Scientist: A threonine in a helix of the target, snakin-2, sits against several hydrophobic side chains of our starting nanobody. How does this site respond to mutations?

The target sequence is MQVNSNQAASYVPGNNIDCGGACHARCSLSSRPRLCKRACGSCCARCKCVPQGTSGNLDTCPCYATLTTRGGRRKCP

The starting nanobody, numbered sequentially rather than by an antibody scheme, is QVQLQESGGGLVQAGGSLRLSCAASGNIYSILLMGWYRQAPGKEREFVAGILDDGEPLYADSVKGRFTISRDNAKNTVYLQMNSLKPEDTAVYYCAVYVPKSPDDEDIYLYWGQGTQVTVSS

Predicted starting complex, target first:
Amino acid sequence: MQVNSNQAASYVPGNNIDCGGACHARCSLSSRPRLCKRACGSCCARCKCVPQGTSGNLDTCPCYATLTTRGGRRKCP
Amino acid sequence: QVQLQESGGGLVQAGGSLRLSCAASGNIYSILLMGWYRQAPGKEREFVAGILDDGEPLYADSVKGRFTISRDNAKNTVYLQMNSLKPEDTAVYYCAVYVPKSPDDEDIYLYWGQGTQVTVSS
Repeated sequence: MQVNSNQAASYVPGNNIDCGGACHARCSLSSRPRLCKRACGSCCARCKCVPQGTSGNLDTCPCYATLTTRGGRRKCP
Repeated sequence: QVQLQESGGGLVQAGGSLRLSCAASGNIYSILLMGWYRQAPGKEREFVAGILDDGEPLYADSVKGRFTISRDNAKNTVYLQMNSLKPEDTAVYYCAVYVPKSPDDEDIYLYWGQGTQVTVSS
């Protein structure tokens, strides 16, 4: 990702994150684990991070909080 | 193509307060989240606080109850009120904004300010 400002936007690196492992942990309490892991995986691919714990903790991955559905509901579990 | 202008840093005694401001300008469709990160010497840059375009705030645990974030969408400006400051809050504070690449693009860019020093003496 490249930017056009003097203070260039950095590509936010979640380099070497194991999205599969992180999403497995994130979704461990979900009543619909496969659906949860699919959504989490999509969000992790975009953000290169997954919030800690099974819910909340969006401050550990703020990009996750910016992703919403058309209805304004959070896209990412 | 996004410029961030930070202000409000400085030297303050423990228990004191500072208010940081950051104005975003340039060719901006929307700003999904405006916020602040900080970096102390020898440490990694860490998230401090942010506020989504719908007004929902996010805070790191270390600042909850002491720091308050707000934004003025008309001015594309974010404010961080820092109360009850501790020496541990000493760091360079960087304004950060999350901006979508285009109106229908899923990609999100993160832009950084130049940083403003906050020093809390004991």

Colleague: That is Thr66, with the target's Pro62, Cys63 and Leu67 nearby and loop residues on either side. Every structure and binding outcome here is computed, not measured. Each round is compared with the parent, the best design so far.

Scientist: Round one changes the binder's leucine 32 to serine, isoleucine 108 to serine and tyrosine 111 to isoleucine. They rest on the target's Thr66, Leu67 and Val3, respectively. Is affinity enhanced?

Colleague: No, it is predicted to be greatly diminished. No reliable pose emerges. Losing so much nonpolar surface may be responsible, but the mutations can't be judged separately.

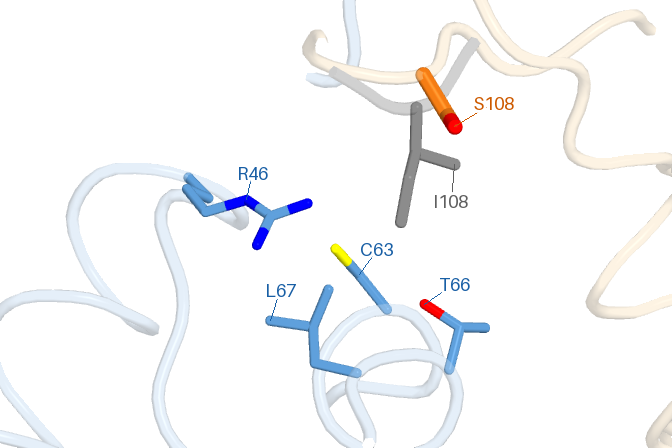
Isoleucine 108 to serine, overlaid on the parent's pose near target Arg46, Thr66 and Leu67, with the old side chain gray, the new orange and the target blue. Only one of the repeated predictions is pictured each time, with dashes for its possible hydrogen bonds; the text counts only contacts that most of the models share.

Scientist: Would leucine 32 to methionine alone, at that CDR1 contact with Thr66, change binding?

Colleague: Yes, the model has it binding far more weakly, with no settled placement. Methionine is also hydrophobic, so its longer, more flexible shape may be the trouble.

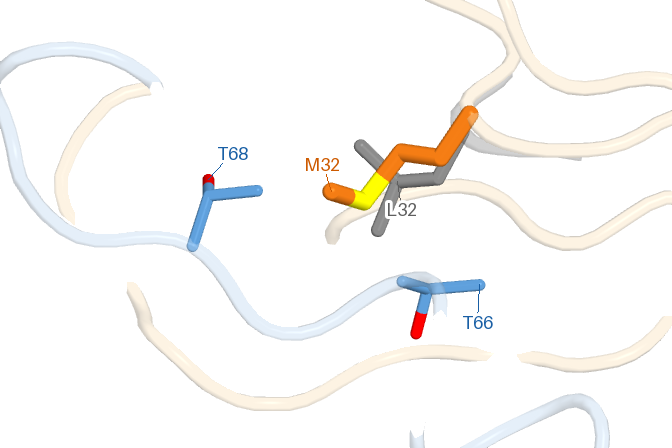
Leucine 32 to methionine, beside target Thr66 and Thr68.

Scientist: Take tyrosine 29 to phenylalanine, aspartate 53 to leucine and leucine 110 to glutamine. Only Leu110, in CDR3, reaches the target, grazing Ala9. Will this bind worse?

Colleague: Yes, worse in the prediction, and its position is uncertain. Such sparse contacts don't explain the drop.

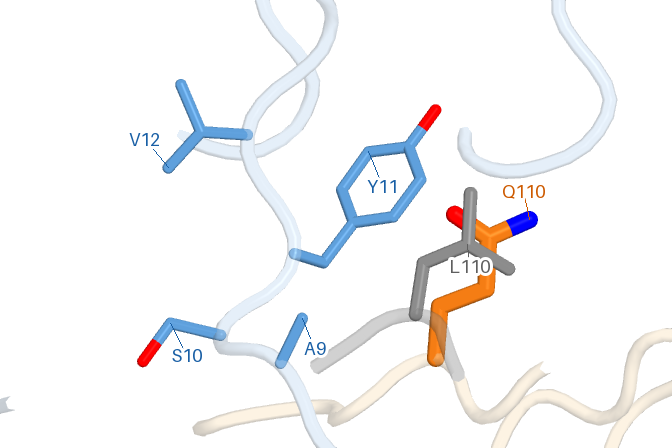
Leucine 110 to glutamine, with target Ala9 through Val12.

Scientist: In CDR3, Tyr109 brushes the target's Gln2 and Tyr111 lies against Val3. Where do tyrosine 109 to lysine and tyrosine 111 to asparagine land us?

Colleague: Far below the parent in predicted binding, with no dependable pose. Trading both rings for polar groups may remove surface that the target's N-terminal stretch rests on.

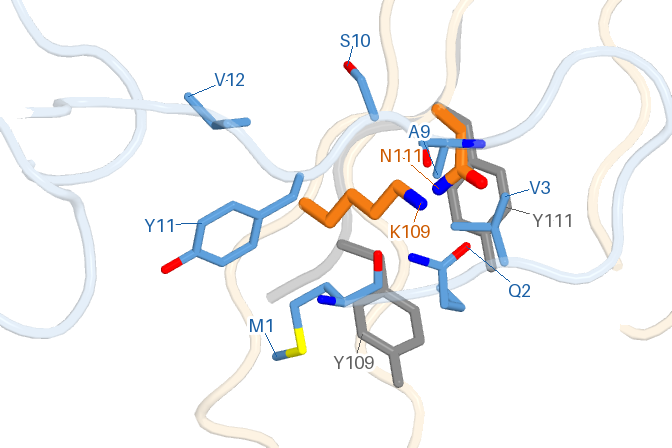
Tyrosine 109 to lysine and tyrosine 111 to asparagine, overlaid on the parent's pose near target Gln2 and Val3.

Scientist: Would leucine 33 to valine and leucine 110 to valine help or hurt? Leu33 meets Thr66, while Leu110 just reaches Ala9.

Colleague: They are expected to hurt badly, and the complex is left unresolved. Valine is shorter and branches nearer the backbone, so it may fill either spot poorly.

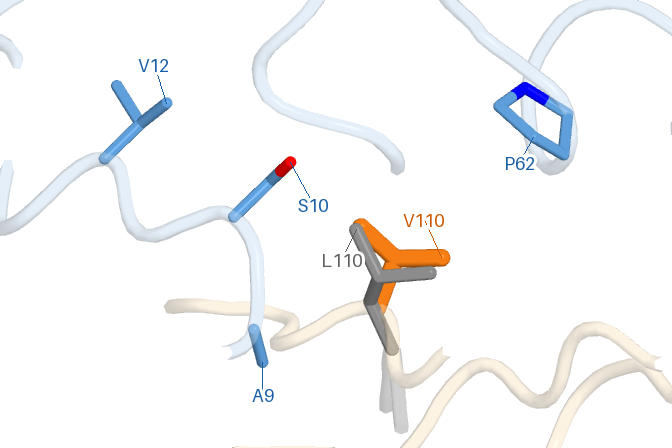
Leucine 110 to valine, with target Ala9, Ser10, Val12 and Pro62.

Scientist: Consider leucine 33 to phenylalanine, glutamate 56 to threonine and lysine 101 to leucine. Only Leu33 has a steady partner, Thr66. Worth it?

Colleague: Probably not, as binding is predicted to fall steeply. No trustworthy arrangement appears. The ring might crowd the helix, though the other mutations could matter too.

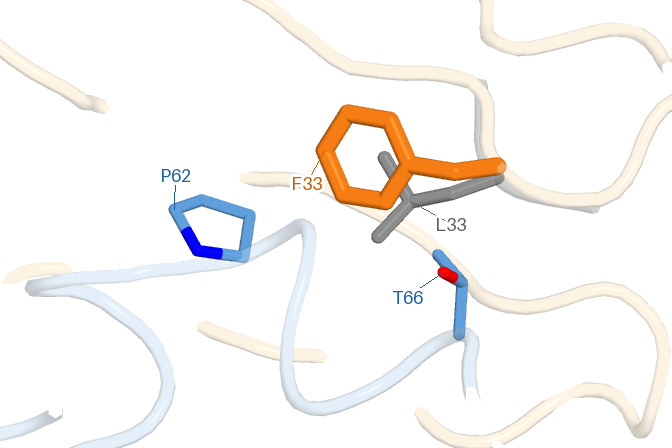
Leucine 33 to phenylalanine, overlaid on the parent's pose near target Pro62 and Thr66.

Scientist: Now aspartate 53 to serine, proline 100 to arginine and tyrosine 109 to tryptophan. The first two have no stable contact, and Tyr109 skims Gln2. Is affinity enhanced?

Colleague: Yes, the prediction is enhanced, and this becomes the parent. The binder shifts: Trp109 lies against the target's Asn4, Tyr111 meets Asn6, and Trp112 hydrogen-bonds to Asn6 through a backbone group. Ser53 and Arg100 have no steady partner.

There are costs. The binder's Asp61 approaches the like-charged Asp59, and packing is lost between Leu52 and Thr66, Tyr98 and Pro62, and Glu106 and Arg46. A better hold on the N-terminal stretch may outweigh these, but no single mutation can take the credit.

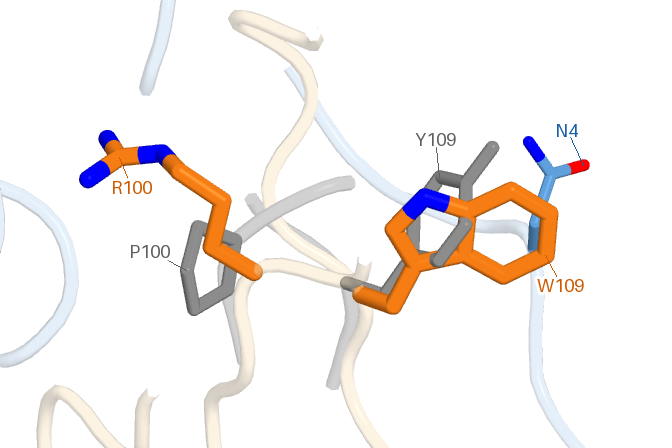
Tyrosine 109 to tryptophan and proline 100 to arginine, with target Asn4 and the old binder overlaid on the new pose.

Scientist: The binder's Asp107 only grazes Arg46. Would aspartate 107 to glutamine make any difference?

Colleague: Yes, modelled binding is far weaker and the pose becomes unreliable. So light a contact hardly explains that. The negative charge may attract the basic target, or the aspartate may shape CDR3.

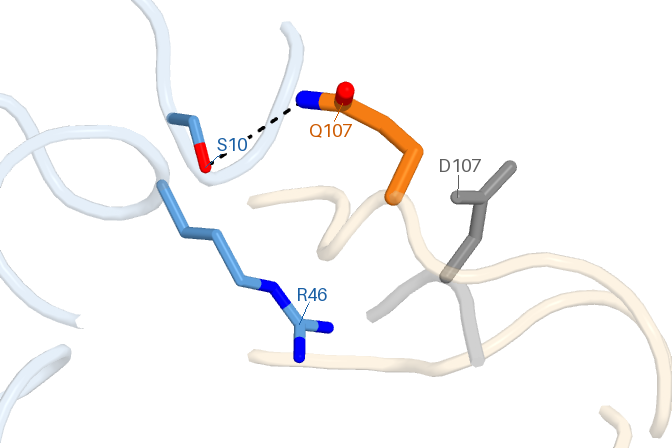
Aspartate 107 to glutamine, with target Ser10 and Arg46.

Scientist: Leu32 still rests on Thr66. Is leucine 32 to asparagine going to bind worse?

Colleague: No, it is predicted to bind better, and we keep it. Asn32 stays against Thr66 and adds a hydrogen bond to its backbone. Elsewhere, Leu33 reaches Pro62, and Arg100 bonds to the backbone of the target's Thr69 and Arg70. Asparagine is close to leucine in shape, so it probably preserves the fit while offering a polar group that leucine and methionine lack.

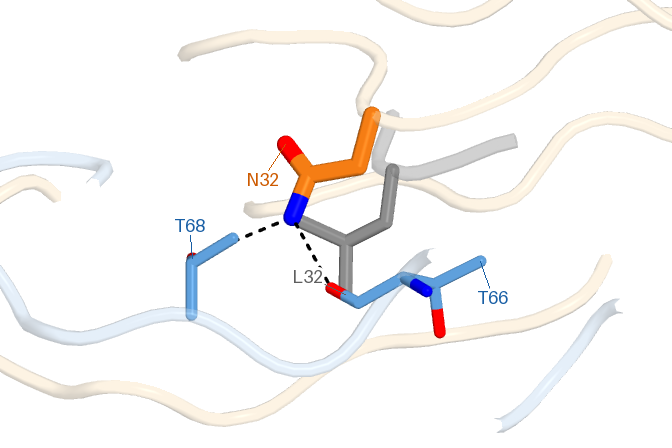
Leucine 32 to asparagine, beside target Thr66 and Thr68.

Scientist: Where do tyrosine 98 to threonine, arginine 100 to leucine and isoleucine 108 to tyrosine land? Tyr98 covers Cys63 and Thr66, Arg100 holds Thr69 and Arg70, and Ile108 brushes Val3, Thr66 and Leu67.

Colleague: Far below the parent, by prediction, with no clear docking position. The ring against the helix goes, and leucine can't make arginine's hydrogen bonds. Either loss, or the added bulk at 108, could contribute.

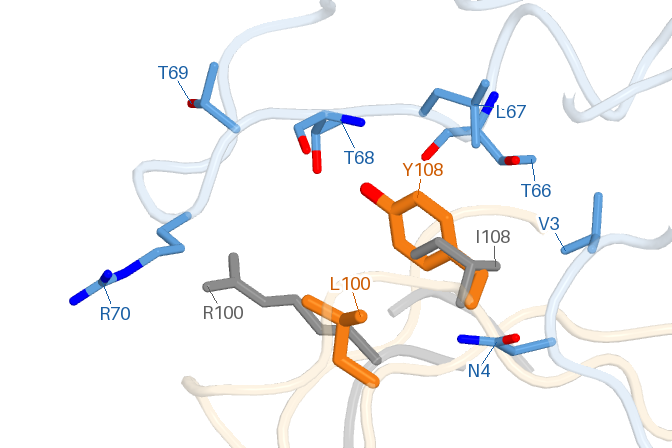
Isoleucine 108 to tyrosine and arginine 100 to leucine, overlaid on the parent's pose near target Val3, Leu67, Thr69 and Arg70.

Scientist: Leu110 now lightly contacts the target's Asn4, Ser5 and Asn6. Would leucine 110 to alanine help or hurt?

Colleague: It hurts greatly in the model, which can't place the binder with confidence. Those faint contacts don't account for it. Perhaps leucine's bulk supports CDR3, which would also fit the earlier variants carrying valine and glutamine.

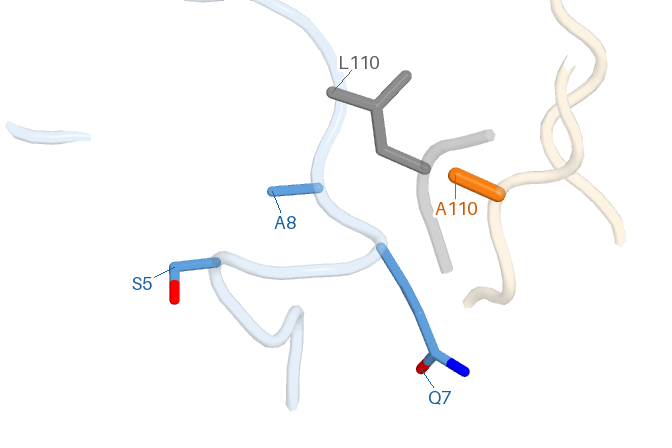
Leucine 110 to alanine, with target Ser5, Gln7 and Ala8.

Scientist: What about arginine 100 to serine alone? Arg100 leans on Arg70 and bonds to the backbone there and at Thr69. Worth it?

Colleague: Probably not, since a large fall in binding is predicted. Ser100 has no lasting contact, and the binder's Glu106 loses its packing on Thr69 and Arg70 and its bond to Arg70's backbone. Arginine's reach and hydrogen-bond donors seem to secure this loop for Glu106 as well.

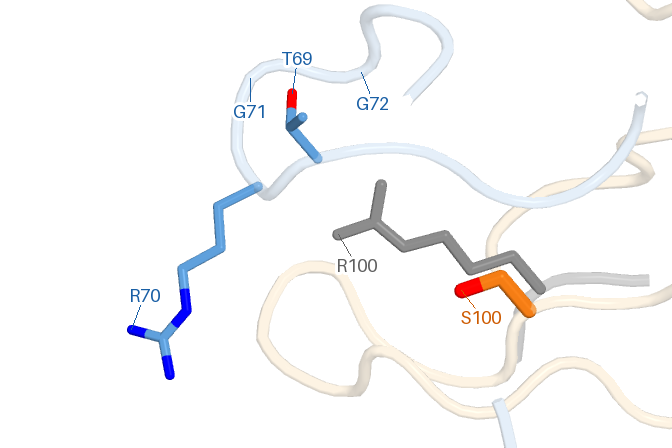
Arginine 100 to serine, with target Thr69 through Gly72.

Scientist: Does tyrosine 98 to valine, at the contact with Cys63 and Thr66, enhance affinity?

Colleague: No, computed affinity is sharply diminished, and no pose is convincing. Valine is nonpolar but probably too short to cover the helix as the ring does.

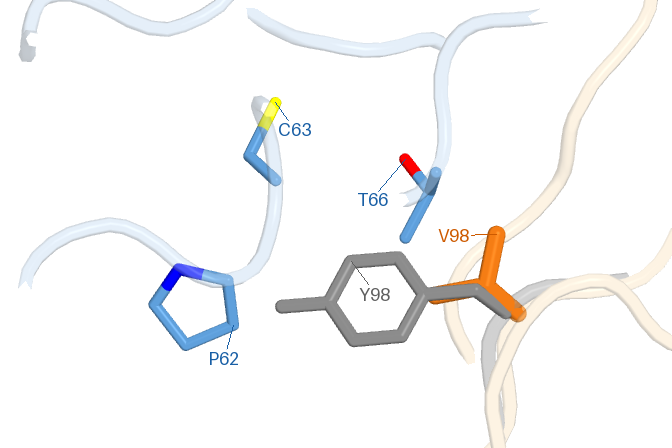
Tyrosine 98 to valine, overlaid on the parent's pose near target Pro62, Cys63 and Thr66.

Scientist: Would asparagine 32 to tyrosine, arginine 100 to phenylalanine and isoleucine 108 to leucine alter binding? Asn32 and Arg100 bond to the target's backbone, and Ile108 skims Val3, Thr66 and Leu67.

Colleague: Yes, it is expected to be much weaker, with the placement in doubt. The rings are unlikely to reproduce those hydrogen bonds, though we can't apportion the loss.

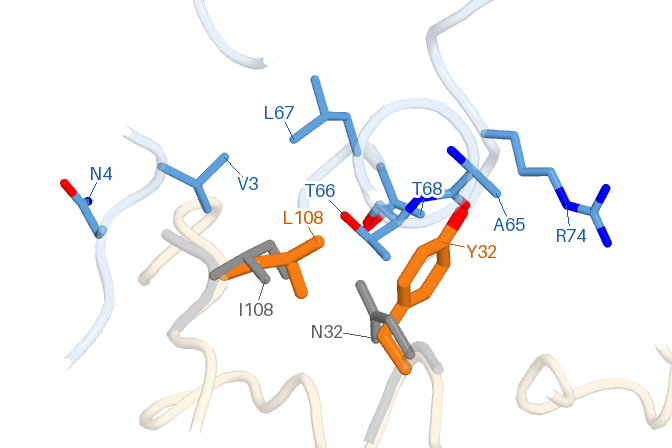
Isoleucine 108 to leucine and asparagine 32 to tyrosine, overlaid on the parent's pose near target Val3, Thr66 and Leu67.

Scientist: Next are serine 30 to threonine in CDR1 and tyrosine 59 to asparagine in CDR2. Ser30 has no steady contact, and Tyr59 just reaches the target's Asp59. Will this bind worse?

Colleague: No, better according to the prediction, so both are carried forward. Thr30 has no steady partner either, and Asn59 still only grazes Asp59. The contacts don't explain the gain.

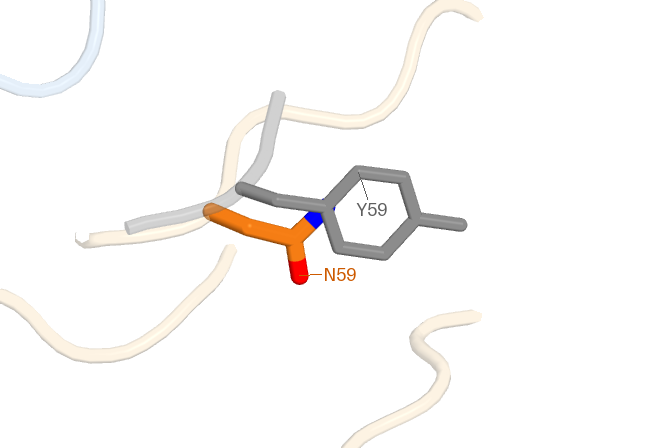
Tyrosine 59 to asparagine, with no target residue close enough to be drawn.

Scientist: Where do tyrosine 98 to leucine, glutamate 106 to valine and tryptophan 109 to leucine land? Tyr98 meets Cys63 and Thr66, and Trp109 meets Asn4. Glu106 touches Met1, Thr69 and Arg70 and forms a salt bridge with Lys75.

Colleague: Far below the parent in modelled binding, without a credible pose. Valine can't form that salt bridge, and both leucines offer less surface than the rings, so there are several plausible causes.

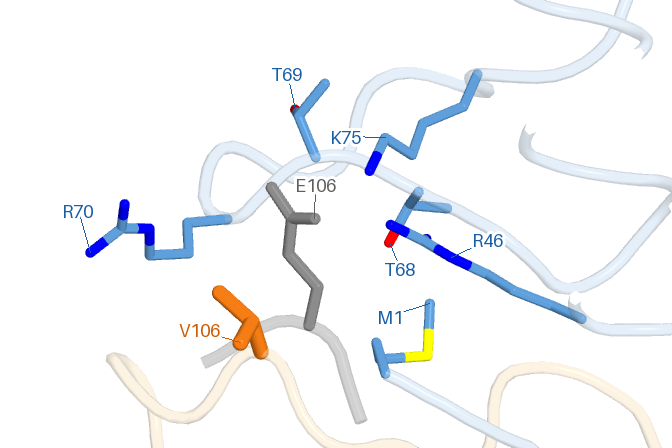
Glutamate 106 to valine, overlaid on the parent's pose near target Met1, Thr69, Arg70 and Lys75.

Scientist: Would leucine 33 to phenylalanine help or hurt by itself? Leu33 now sits against Pro62 and Thr66.

Colleague: It is predicted to hurt. Phe33 keeps both contacts and Ile108 settles against Thr66, but Trp112 loses a hydrogen bond to the target's Ser5. The larger ring may nudge the binder out of its preferred position.

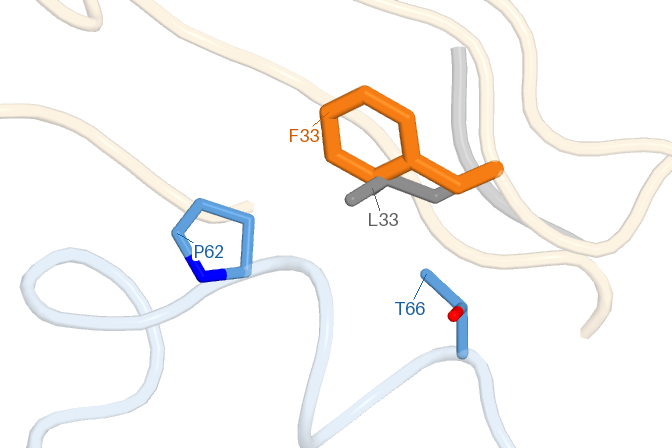
Leucine 33 to phenylalanine, with target Pro62 and Thr66.

Scientist: Consider asparagine 32 to leucine, lysine 101 to leucine and tryptophan 109 to tyrosine. Asn32 bonds to Thr66, Lys101 has no stable partner, and Trp109 rests on Asn4. Worth it?

Colleague: Probably not, as predicted binding drops a long way. Leu32 touches Thr66 without the hydrogen bond, and neither Leu101 nor Tyr109 holds a contact. Arg100 also lets go of Arg70, and Glu106 of Thr69. This fits the earlier benefit of Asn32, although the other mutations may share the blame.

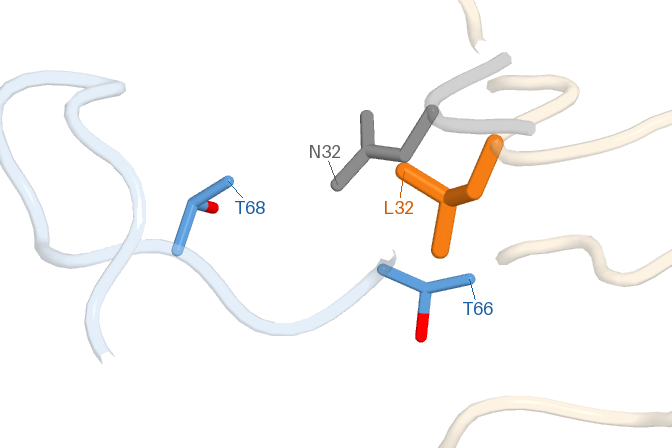
Asparagine 32 to leucine, beside target Thr66 and Thr68.

Scientist: Which design is best overall?

Colleague: The parent from round fifteen, carrying Thr30, Asn32, Ser53, Asn59, Arg100 and Trp109. It is predicted to bind far better than the start, though confidence in its interface is only moderate.

Its sequence is QVQLQESGGGLVQAGGSLRLSCAASGNIYTINLMGWYRQAPGKEREFVAGILSDGEPLNADSVKGRFTISRDNAKNTVYLQMNSLKPEDTAVYYCAVYVRKSPDDEDIWLYWGQGTQVTVSS

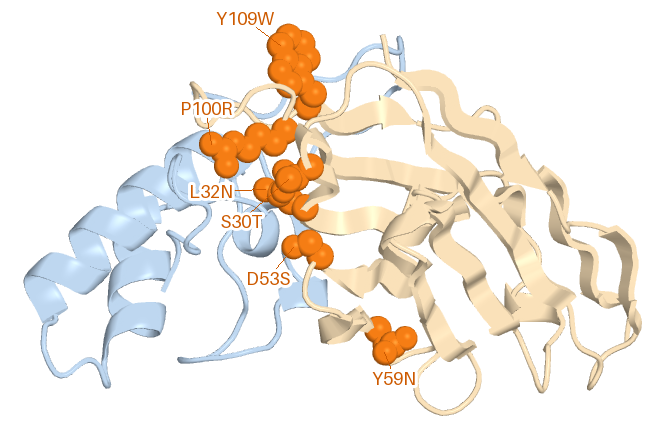
The final complex, with the target pale blue, the binder pale orange and the side chains that differ from the start as orange spheres.

Scientist: So what does this target want from a binder?

Colleague: At the helix around Pro62, Cys63 and Thr66, the predictions favor a compact hydrogen-bonding amide at binder position 32, leucine at 33 and a large ring such as tyrosine at 98. For the loop at Thr69 and Arg70, they favor arginine's long reach at 100. Salt bridges from the binder's Glu106 to Lys75 and Glu56 to Arg74 accompany it, though neither is tested alone.

Along the target's N-terminal stretch, the modelled binder pairs the backbone of Ile108 and Leu110 with that of Asn4. Trp109, Tyr111 and Trp112 lie along Asn4 to Gln7, so large aromatics appear to suit that stretch.

The predictions argue against methionine at 32, extra bulk at 33, and shrinking 98, 100 or 110. They also favor keeping Asp107, which, like Leu110, matters more than its light side-chain contacts suggest.